Researcher: How does a nanobody grip a largely helical surface where acidic and basic side chains lie among hydrophobic ones? Covering the nonpolar parts is favorable, but burying a charge without a partner is costly. The target is a DUF4325 domain-containing protein from Pseudomonadota.

Target sequence: MTKIIRIAQDFSDVPSGRHLADGEFSGERFREEWLVPALEKEDVVDVVFDDAEGYGSSFLEEAFGGLVRAHGYTKEFLAKHLRLIAESRAAQRYRRVAQSVIDEALVTAGRE

Starting nanobody: QVQLVESGGALVQPGGSLRLSCAASGRTDDITAMRWYRQAPGKEREWVAYIFFFSGKLLYEDSVKGRFTISRDDARNTVYLQMNSLKPEDTAVYYCAATVIGSPNGKVYWGQGTQVTVSS

Predicted starting complex, target first:
């Protein structure tokens, strides 16, 4: 049904870095251990951005852009199965960046 | 909860081979990745190899590439580390670790470790 992933509570309140070598709470780790497994098992995945102290830009690019670049998810699939949730102003800014990263990756993949 | 039990650690000569096993029990359906770490005396624990269960992606630390192979037996909830061309520098306690989806604060479950000693 719906899986809720609360980044701050389930993963890290200060996620940063792109790859495993950059740190424990990198975008690659979040994507491969939380996002992809949930997208493959559940009908809908809600990713909640609230309560984090901040998000590294490399984290967001690797975690969310990598859904397209590394796993080939389509626009239609992500629209049906992935929802980015944010209530606070700070979280809404990070959610917007994450969505922009996905959108840019989809445009690039469509040219290829 | 998930429990991990490593086995297969031994004393081997340089150039030898050894196969480590990590058996998982408990809520194993929620495991999304497993990995091997090692800790040599007086050093920090370092990652060695990762296997991501859903993508099938395998990662290796540079010093073990081409010598170590991580693999998984889906039917037995067991992950292996095949170690070839062993060097004295590979001497360490080897730990298996697992990520379980839904665990708080990025919690990783650890095994107790198994000792590997490579000496001439």
């Amino acid at each position: 049904m719906t899986k809720i992933i609360r980044i701050a509570q389930d993963f890290s309140d200060v996620p940063s870095g792109r790859h495993l070598a950059d740190g424990e709470f990198s975008g690659e780790r979040f994507r491969e251990e939380w996002l992809v497994p949930a997208l493959e098992k559940e009908d809908v995945v809600d990713v909640v951005f609230d309560d984090a102290e901040g998000y590294g830009s490399s984290f967001l690019e690797e975690a969310f852009g990598g859904l397209v670049r590394a796993h080939g998810y389509t626009k239609e699939f992500l629209a049906k199965h992935l929802r980015l949730i944010a209530e606070s102003r700070a979280a809404q800014r990070y959610r917007r960046v994450a969505q922009s990263v996905i959108d840019e990756a989809l445009v690039t993949a469509g040219r290829e | 909860q998930v429990q991990l039990v490593e086995s297969g650690g031994a004393l081997v000569q340089p150039g030898g081979s050894l196969r480590l096993s990590c058996a998982a029990s408990g809520r194993t359906d929620d495991i999304t990745a497993m990995r091997w770490y090692r800790q040599a005396p007086g050093k920090e624990r370092e990652w060695v190899a990762y296997i991501f269960f859903f993508s099938g992606k395998l990662l290796y630390e540079d010093s073990v590439k081409g010598r170590f192979t991580i693999s998984r037996d889906d039917a037995r909830n067991t992950v292996y580390l095949q170690m070839n061309s062993l060097k004295p520098e590979d001497t360490a306690v080897y730990y298996c670790a697992a990520t379980v989806i839904g665990s708080p604060n990025g919690k990783v479950y650890w095994g107790q470790g198994t000792q590997v000693t490579v000496s001439s």

Modeller: The structures and outcomes here are model predictions, plausible but not verified by measurement. Numbering is sequential along each chain, not an antibody scheme. Each mutant is built on and compared with the reference, the best design so far. Initially that is the starting nanobody, which has no reliable pose on the target and so no assignable contacts.

Researcher: In the binder's CDR3 loop, what about T to N at position 99, I to V at position 101 and G to A at position 106?

Modeller: The mutant ranks lower. Its placement is also uncertain, so contacts cannot explain why.

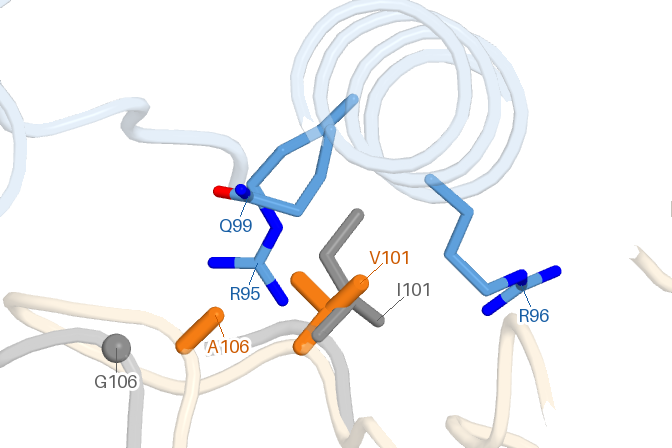
I to V at position 101 and G to A at position 106, old binder overlaid on the new pose, with old side chains gray, new ones orange and target R95, R96 and Q99 blue. The close-ups each come from a single predicted structure, whose polar contacts are dashed; a bond that most other predictions lack is treated as absent in the text.

Researcher: And A to R at position 33, K to T at position 57 and G to L at position 106, one in each CDR?

Modeller: That comes out behind in the prediction, with no dependable pose and no way to separate the substitutions.

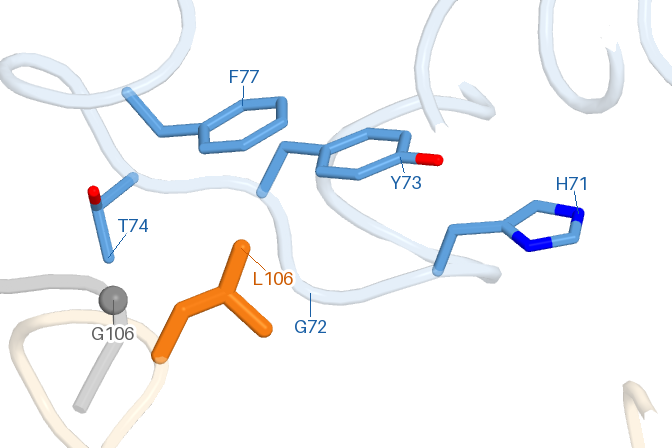
G to L at position 106, old binder overlaid on the new pose, with target H71, Y73 and F77.

Researcher: In CDR2, F to I at position 52 with S to F at position 55?

Modeller: A predicted loss. The loop gives up one aromatic ring and acquires another, but its position on the target stays unresolved.

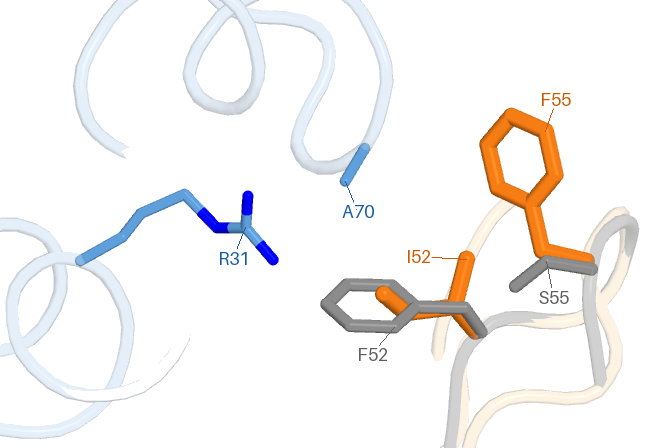
F to I at position 52 and S to F at position 55, old binder overlaid on the new pose, with target R31 and A70.

Researcher: R to K at position 35, in CDR1?

Modeller: It is predicted to bind worse. Lysine keeps the charge with fewer hydrogen-bond donors, though without a trustworthy pose I cannot say whether that matters.

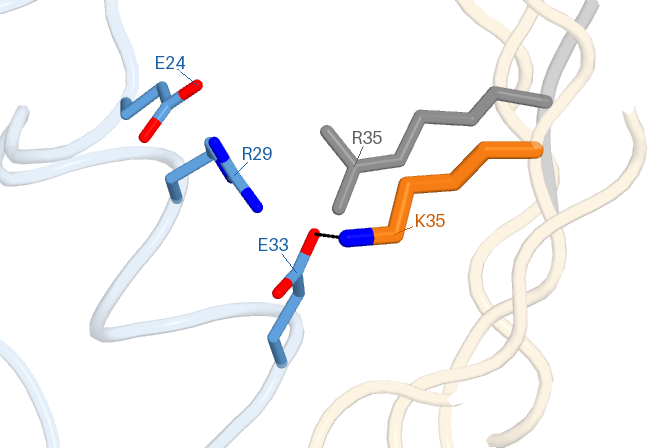
R to K at position 35, with target E24, R29 and E33.

Researcher: T to Y at position 99 and S to R at position 103, in CDR3?

Modeller: This pair ranks lower. Both side chains grow considerably, and no clear binding arrangement emerges.

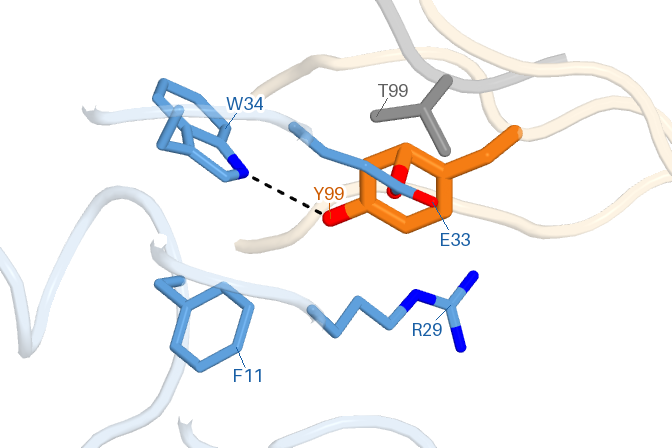
T to Y at position 99, with target F11, R29, E33 and W34.

Researcher: T to R at position 32, in CDR1?

Modeller: The prediction puts it behind. A small polar residue becomes long and positive, with no identifiable partner.

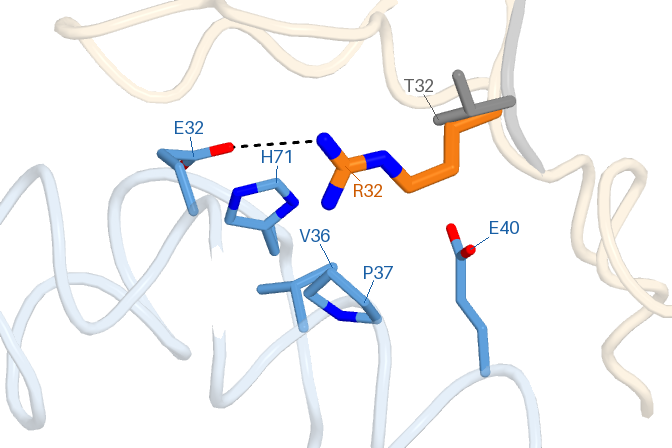
T to R at position 32, old binder overlaid on the new pose, with target E32, V36, P37 and E40.

Researcher: V to W at position 108, in CDR3?

Modeller: That is a predicted loss. The extra nonpolar bulk leaves the pose unsettled, and the starting nanobody remains the reference.

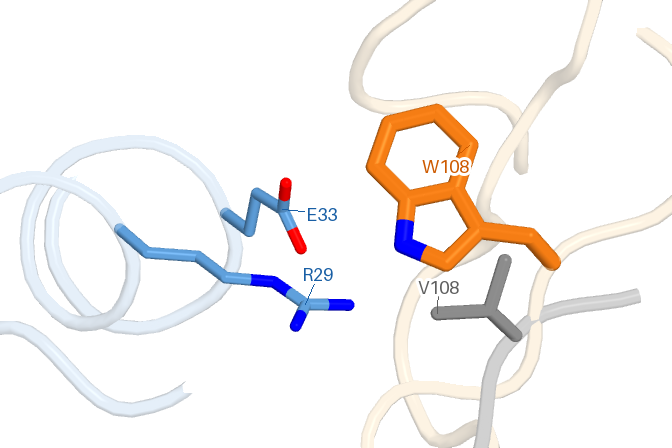
V to W at position 108, with target R29 and E33.

Researcher: G to F at position 102 and P to R at position 104, also in CDR3?

Modeller: This mutant is predicted to bind better and becomes the reference. It has a credible pose, in which binder F102 makes a backbone hydrogen bond to target K3, while binder R104 finds no lasting contact. Replacing flexible glycine and rigid proline may reshape the loop, but neither can be credited alone.

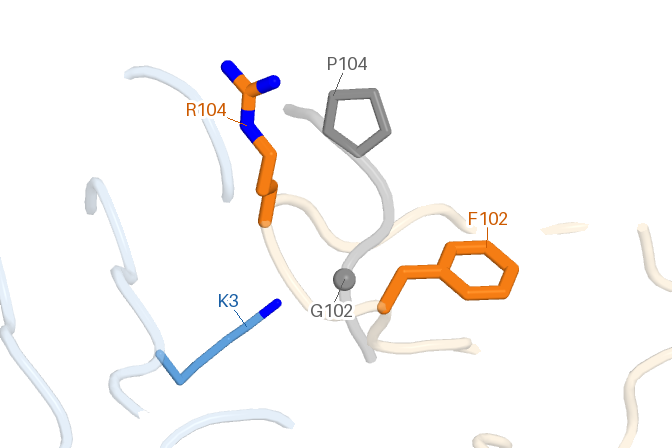
G to F at position 102 and P to R at position 104, old binder overlaid on the new pose, with target K3.

Researcher: What about L to K at position 58 in CDR2, with R to P at position 104 and N to R at position 105 in CDR3?

Modeller: Binder L58 and R104 have no consistent contact, and N105 only grazes target D10. The mutant comes out ahead in the prediction, so all three substitutions carry forward. K58 and P104 are likewise unengaged, and R105 still just brushes D10, so contacts do not explain the gain.

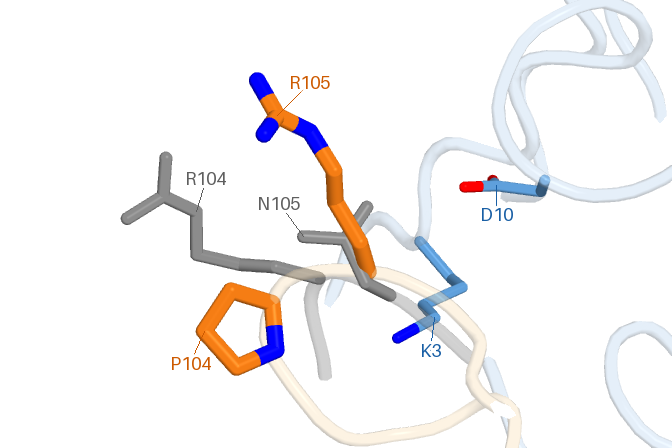
N to R at position 105 and R to P at position 104, with target K3 and D10.

Researcher: L to V at position 59, in CDR2?

Modeller: The leucine rests against target L20 and E28. The substitution brings a large predicted gain and gives the new reference. Valine keeps the L20 contact and no longer reaches E28. Perhaps the shorter side chain preserves hydrophobic packing without crowding a carboxylate that prefers water or a polar partner.

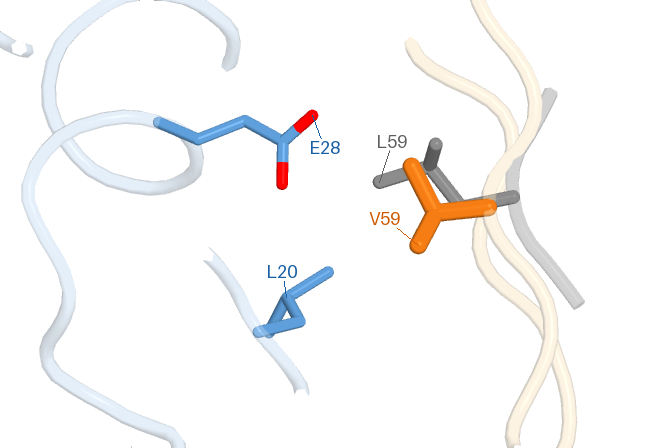
L to V at position 59, with target L20 and E28.

Researcher: F to N at position 52 and K to H at position 57, in the same loop?

Modeller: Binder F52 lies against target R29, E32 and E33. Binder K57 forms a salt bridge with target E28, touches E32 and sits near the similarly charged R31. The mutant ranks far lower and loses its reliable pose. Asparagine lacks the ring's broad surface, and histidine is shorter than lysine and mostly neutral, so both packing and charge pairing may suffer.

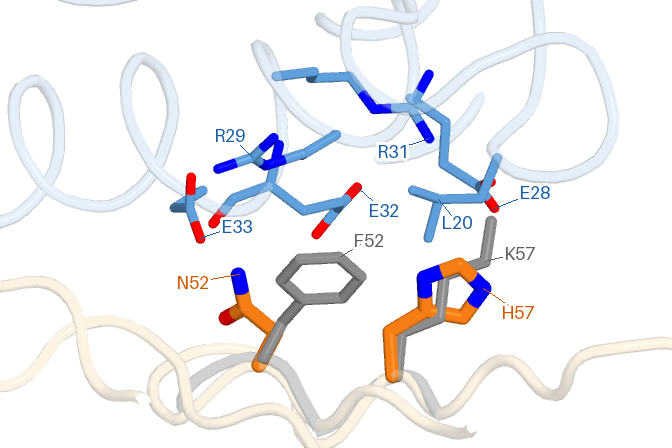
F to N at position 52 and K to H at position 57, mutant overlaid on the reference pose, with target E28, R29, R31, E32 and E33.

Researcher: F to V at position 54 in CDR2, plus I to Q at position 101 and F to Y at position 102 in CDR3?

Modeller: Binder F54 covers target P37, E40 and K41. Binder I101 meets target W34 and has a backbone hydrogen bond to K3, while binder F102 sits on target P37, A38, K41 and E42. The mutant is predicted to bind much worse.

V54 now touches target V36, P37 and E40, and Q101 only skims the surface. Y102 leans on target K3 and hydrogen-bonds to E42, and the binder's framework Y37 stops packing against target E24. The new hydrogen bond probably cannot repay so much lost packing, though each substitution's share is unknown.

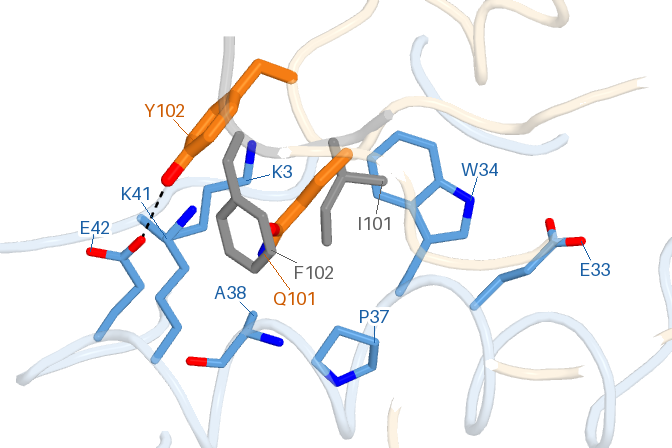
F to Y at position 102 and I to Q at position 101, with target K3, W34, P37, K41 and E42.

Researcher: What if F to V at position 54 comes with T to N at position 99 and F to V at position 102?

Modeller: In the reference, both rings contact target P37 and K41, and binder T99 packs against and hydrogen-bonds to target E33. This combination falls far behind in the prediction, with no dependable pose. Shrinking both rings plausibly uncovers that end of the site, and asparagine may not reproduce threonine's geometry.

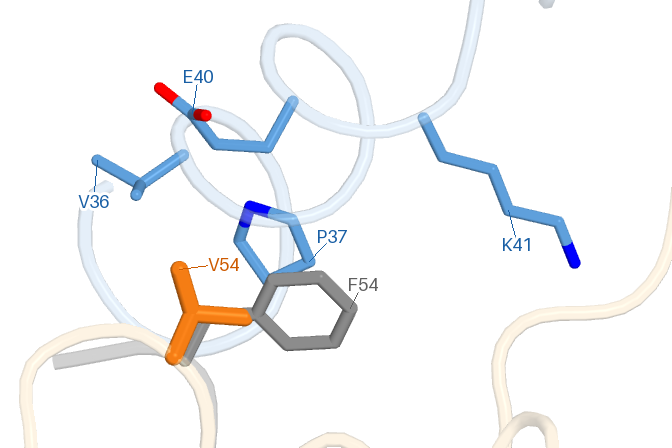
F to V at position 54, with target V36, P37, E40 and K41.

Researcher: And F to M at position 54 alone, replacing the ring on target P37, E40 and K41?

Modeller: A large predicted loss, and the binder can no longer be placed with confidence. Methionine is hydrophobic too, so shape probably matters. A flat, rigid ring can lie against proline and the carbon stems of charged side chains in a way a flexible chain may not.

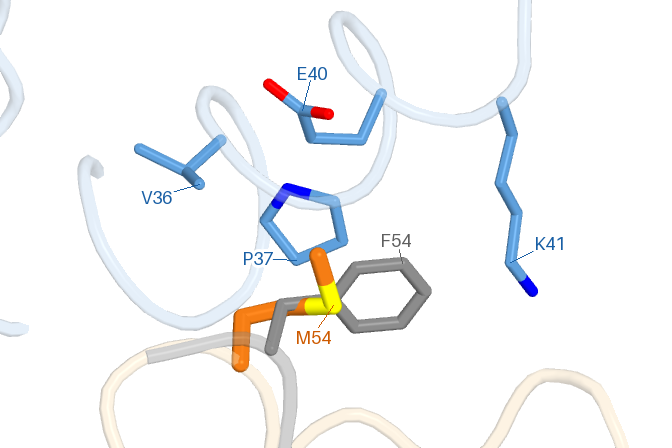
F to M at position 54, with target V36, P37, E40 and K41.

Researcher: F to L at position 52, where the ring meets target R29, E32 and E33?

Modeller: It ranks much lower. Leucine retains E32 and E33 but loses R29, and the effects spread. Binder W47 leaves target L20, and binder S55 loses its hydrogen bond to target E32. There are apparent compensations: binder T32 and I101 gain packing on target E33 and P37 respectively, and binder K57 is no longer close to target R31. I infer that the full ring helps seat the surrounding interface, which also fits the mutant carrying asparagine here.

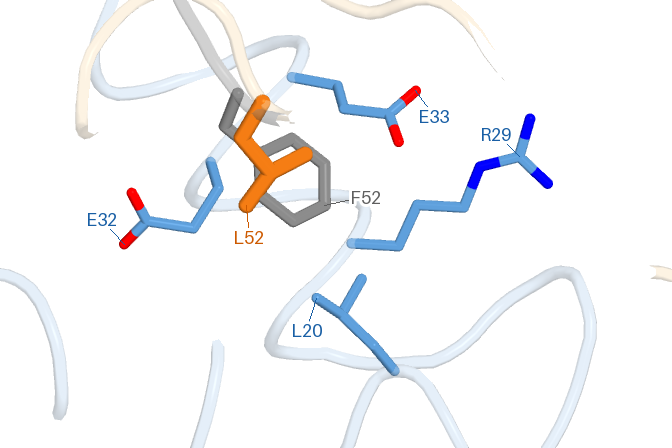
F to L at position 52, with target L20, R29, E32 and E33.

Researcher: Y to L at position 50 with F to I at position 54, both in CDR2?

Modeller: Binder Y50 presses on target L20 and R29, and binder F54 on the patch around target P37. The mutant is predicted to bind far worse, and its pose is uncertain. Branched aliphatic side chains may be poor stand-ins for these rings, although the effect at position 50 is not isolated.

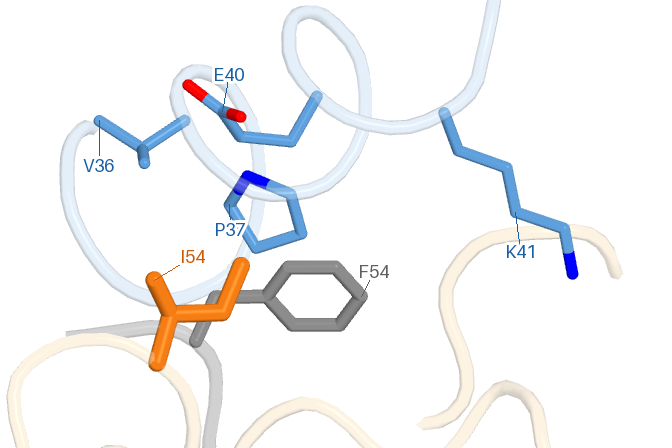
F to I at position 54, with target V36, P37, E40 and K41.

Researcher: S to D at position 55 in CDR2, with I to H at position 101 and G to L at position 106 in CDR3?

Modeller: Binder S55 hydrogen-bonds to target E32. Binder I101 engages target K3 and W34, and binder G106 lightly brushes that tryptophan. The result is a large predicted loss, without a settled pose. Aspartate could repel E32, histidine is more polar than isoleucine, and leucine might crowd W34. Any of these could contribute.

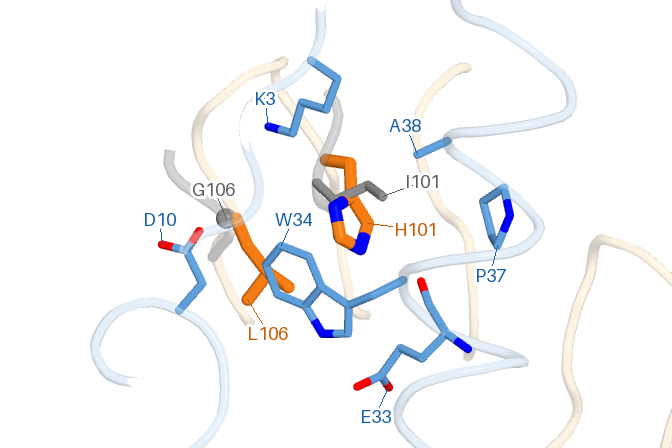
I to H at position 101 and G to L at position 106, mutant overlaid on the reference pose, with target K3, W34 and P37.

Researcher: R to N at position 105, in CDR3?

Modeller: In the reference, this arginine has no persistent contact with the target. The mutant comes out behind in the prediction, and asparagine has none either. That supports keeping arginine, but contacts offer no reason. Longer-range electrostatics or loop shape might be involved.

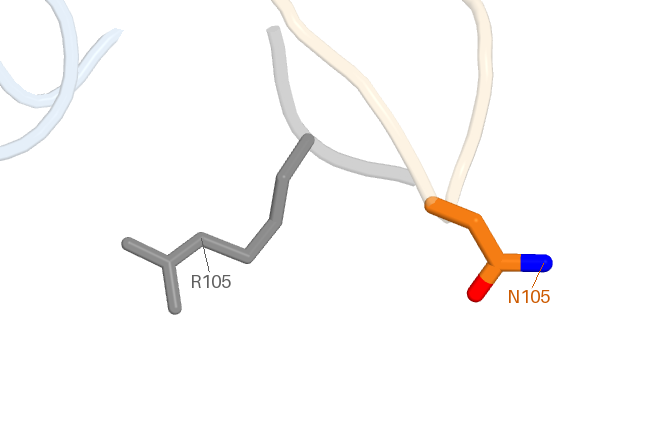
R to N at position 105, old binder overlaid on the new pose, with no target residue near enough to draw.

Researcher: Which design ranks highest overall?

Modeller: The reference established by L to V at position 59. It differs from the start by K58, V59, F102 and R105, is predicted to bind far better, and has a confidently modelled interface.

Its sequence: QVQLVESGGALVQPGGSLRLSCAASGRTDDITAMRWYRQAPGKEREWVAYIFFFSGKKVYEDSVKGRFTISRDDARNTVYLQMNSLKPEDTAVYYCAATVIFSPRGKVYWGQGTQVTVSS

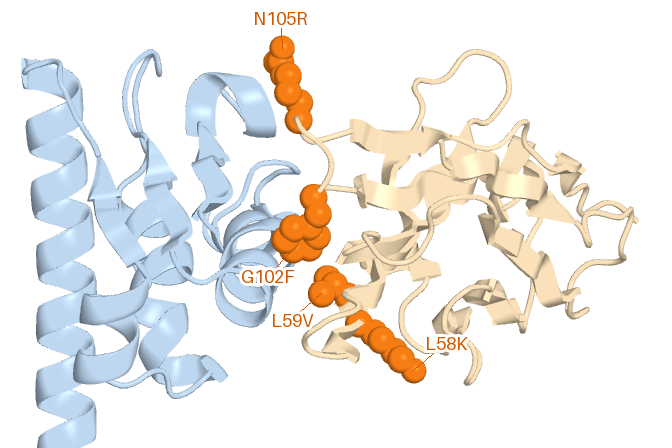
The whole final complex, with the target pale blue, the binder pale orange and side chains that differ from the start as orange spheres.

Researcher: So what does this target want from a binder?

Modeller: The predictions favor aromatic rings laid along its helical face: binder F52 on target R29, E32 and E33, and binder F54 and F102 around target P37 and K41. Single substitutions support the rings at 52 and 54, whereas the case for 102 rests on combined changes. Binder W47, Y50 and V59 gather on target L20, with compact valine strongly preferred over leucine at 59. Binder I101 supplies a nonpolar side chain for target W34 and a backbone hydrogen bond to K3.

Around that packing, the favored design gives the target's charges partners. Binder D30, R35 and K57 form salt bridges with target K41, E33 and E28 respectively. The hydroxyl-bearing binder residues Y37, S55 and T99 hydrogen-bond to target E24, E32 and E33, though their individual worth is untested.

The predictions argue against trading the rings for aliphatic side chains, even hydrophobic ones, and against returning R105 to asparagine. More tentatively, since these come only in combinations, they disfavor a polar residue at 101, losing the positive charge at 57, and placing an acid at 55 beside the target's E32.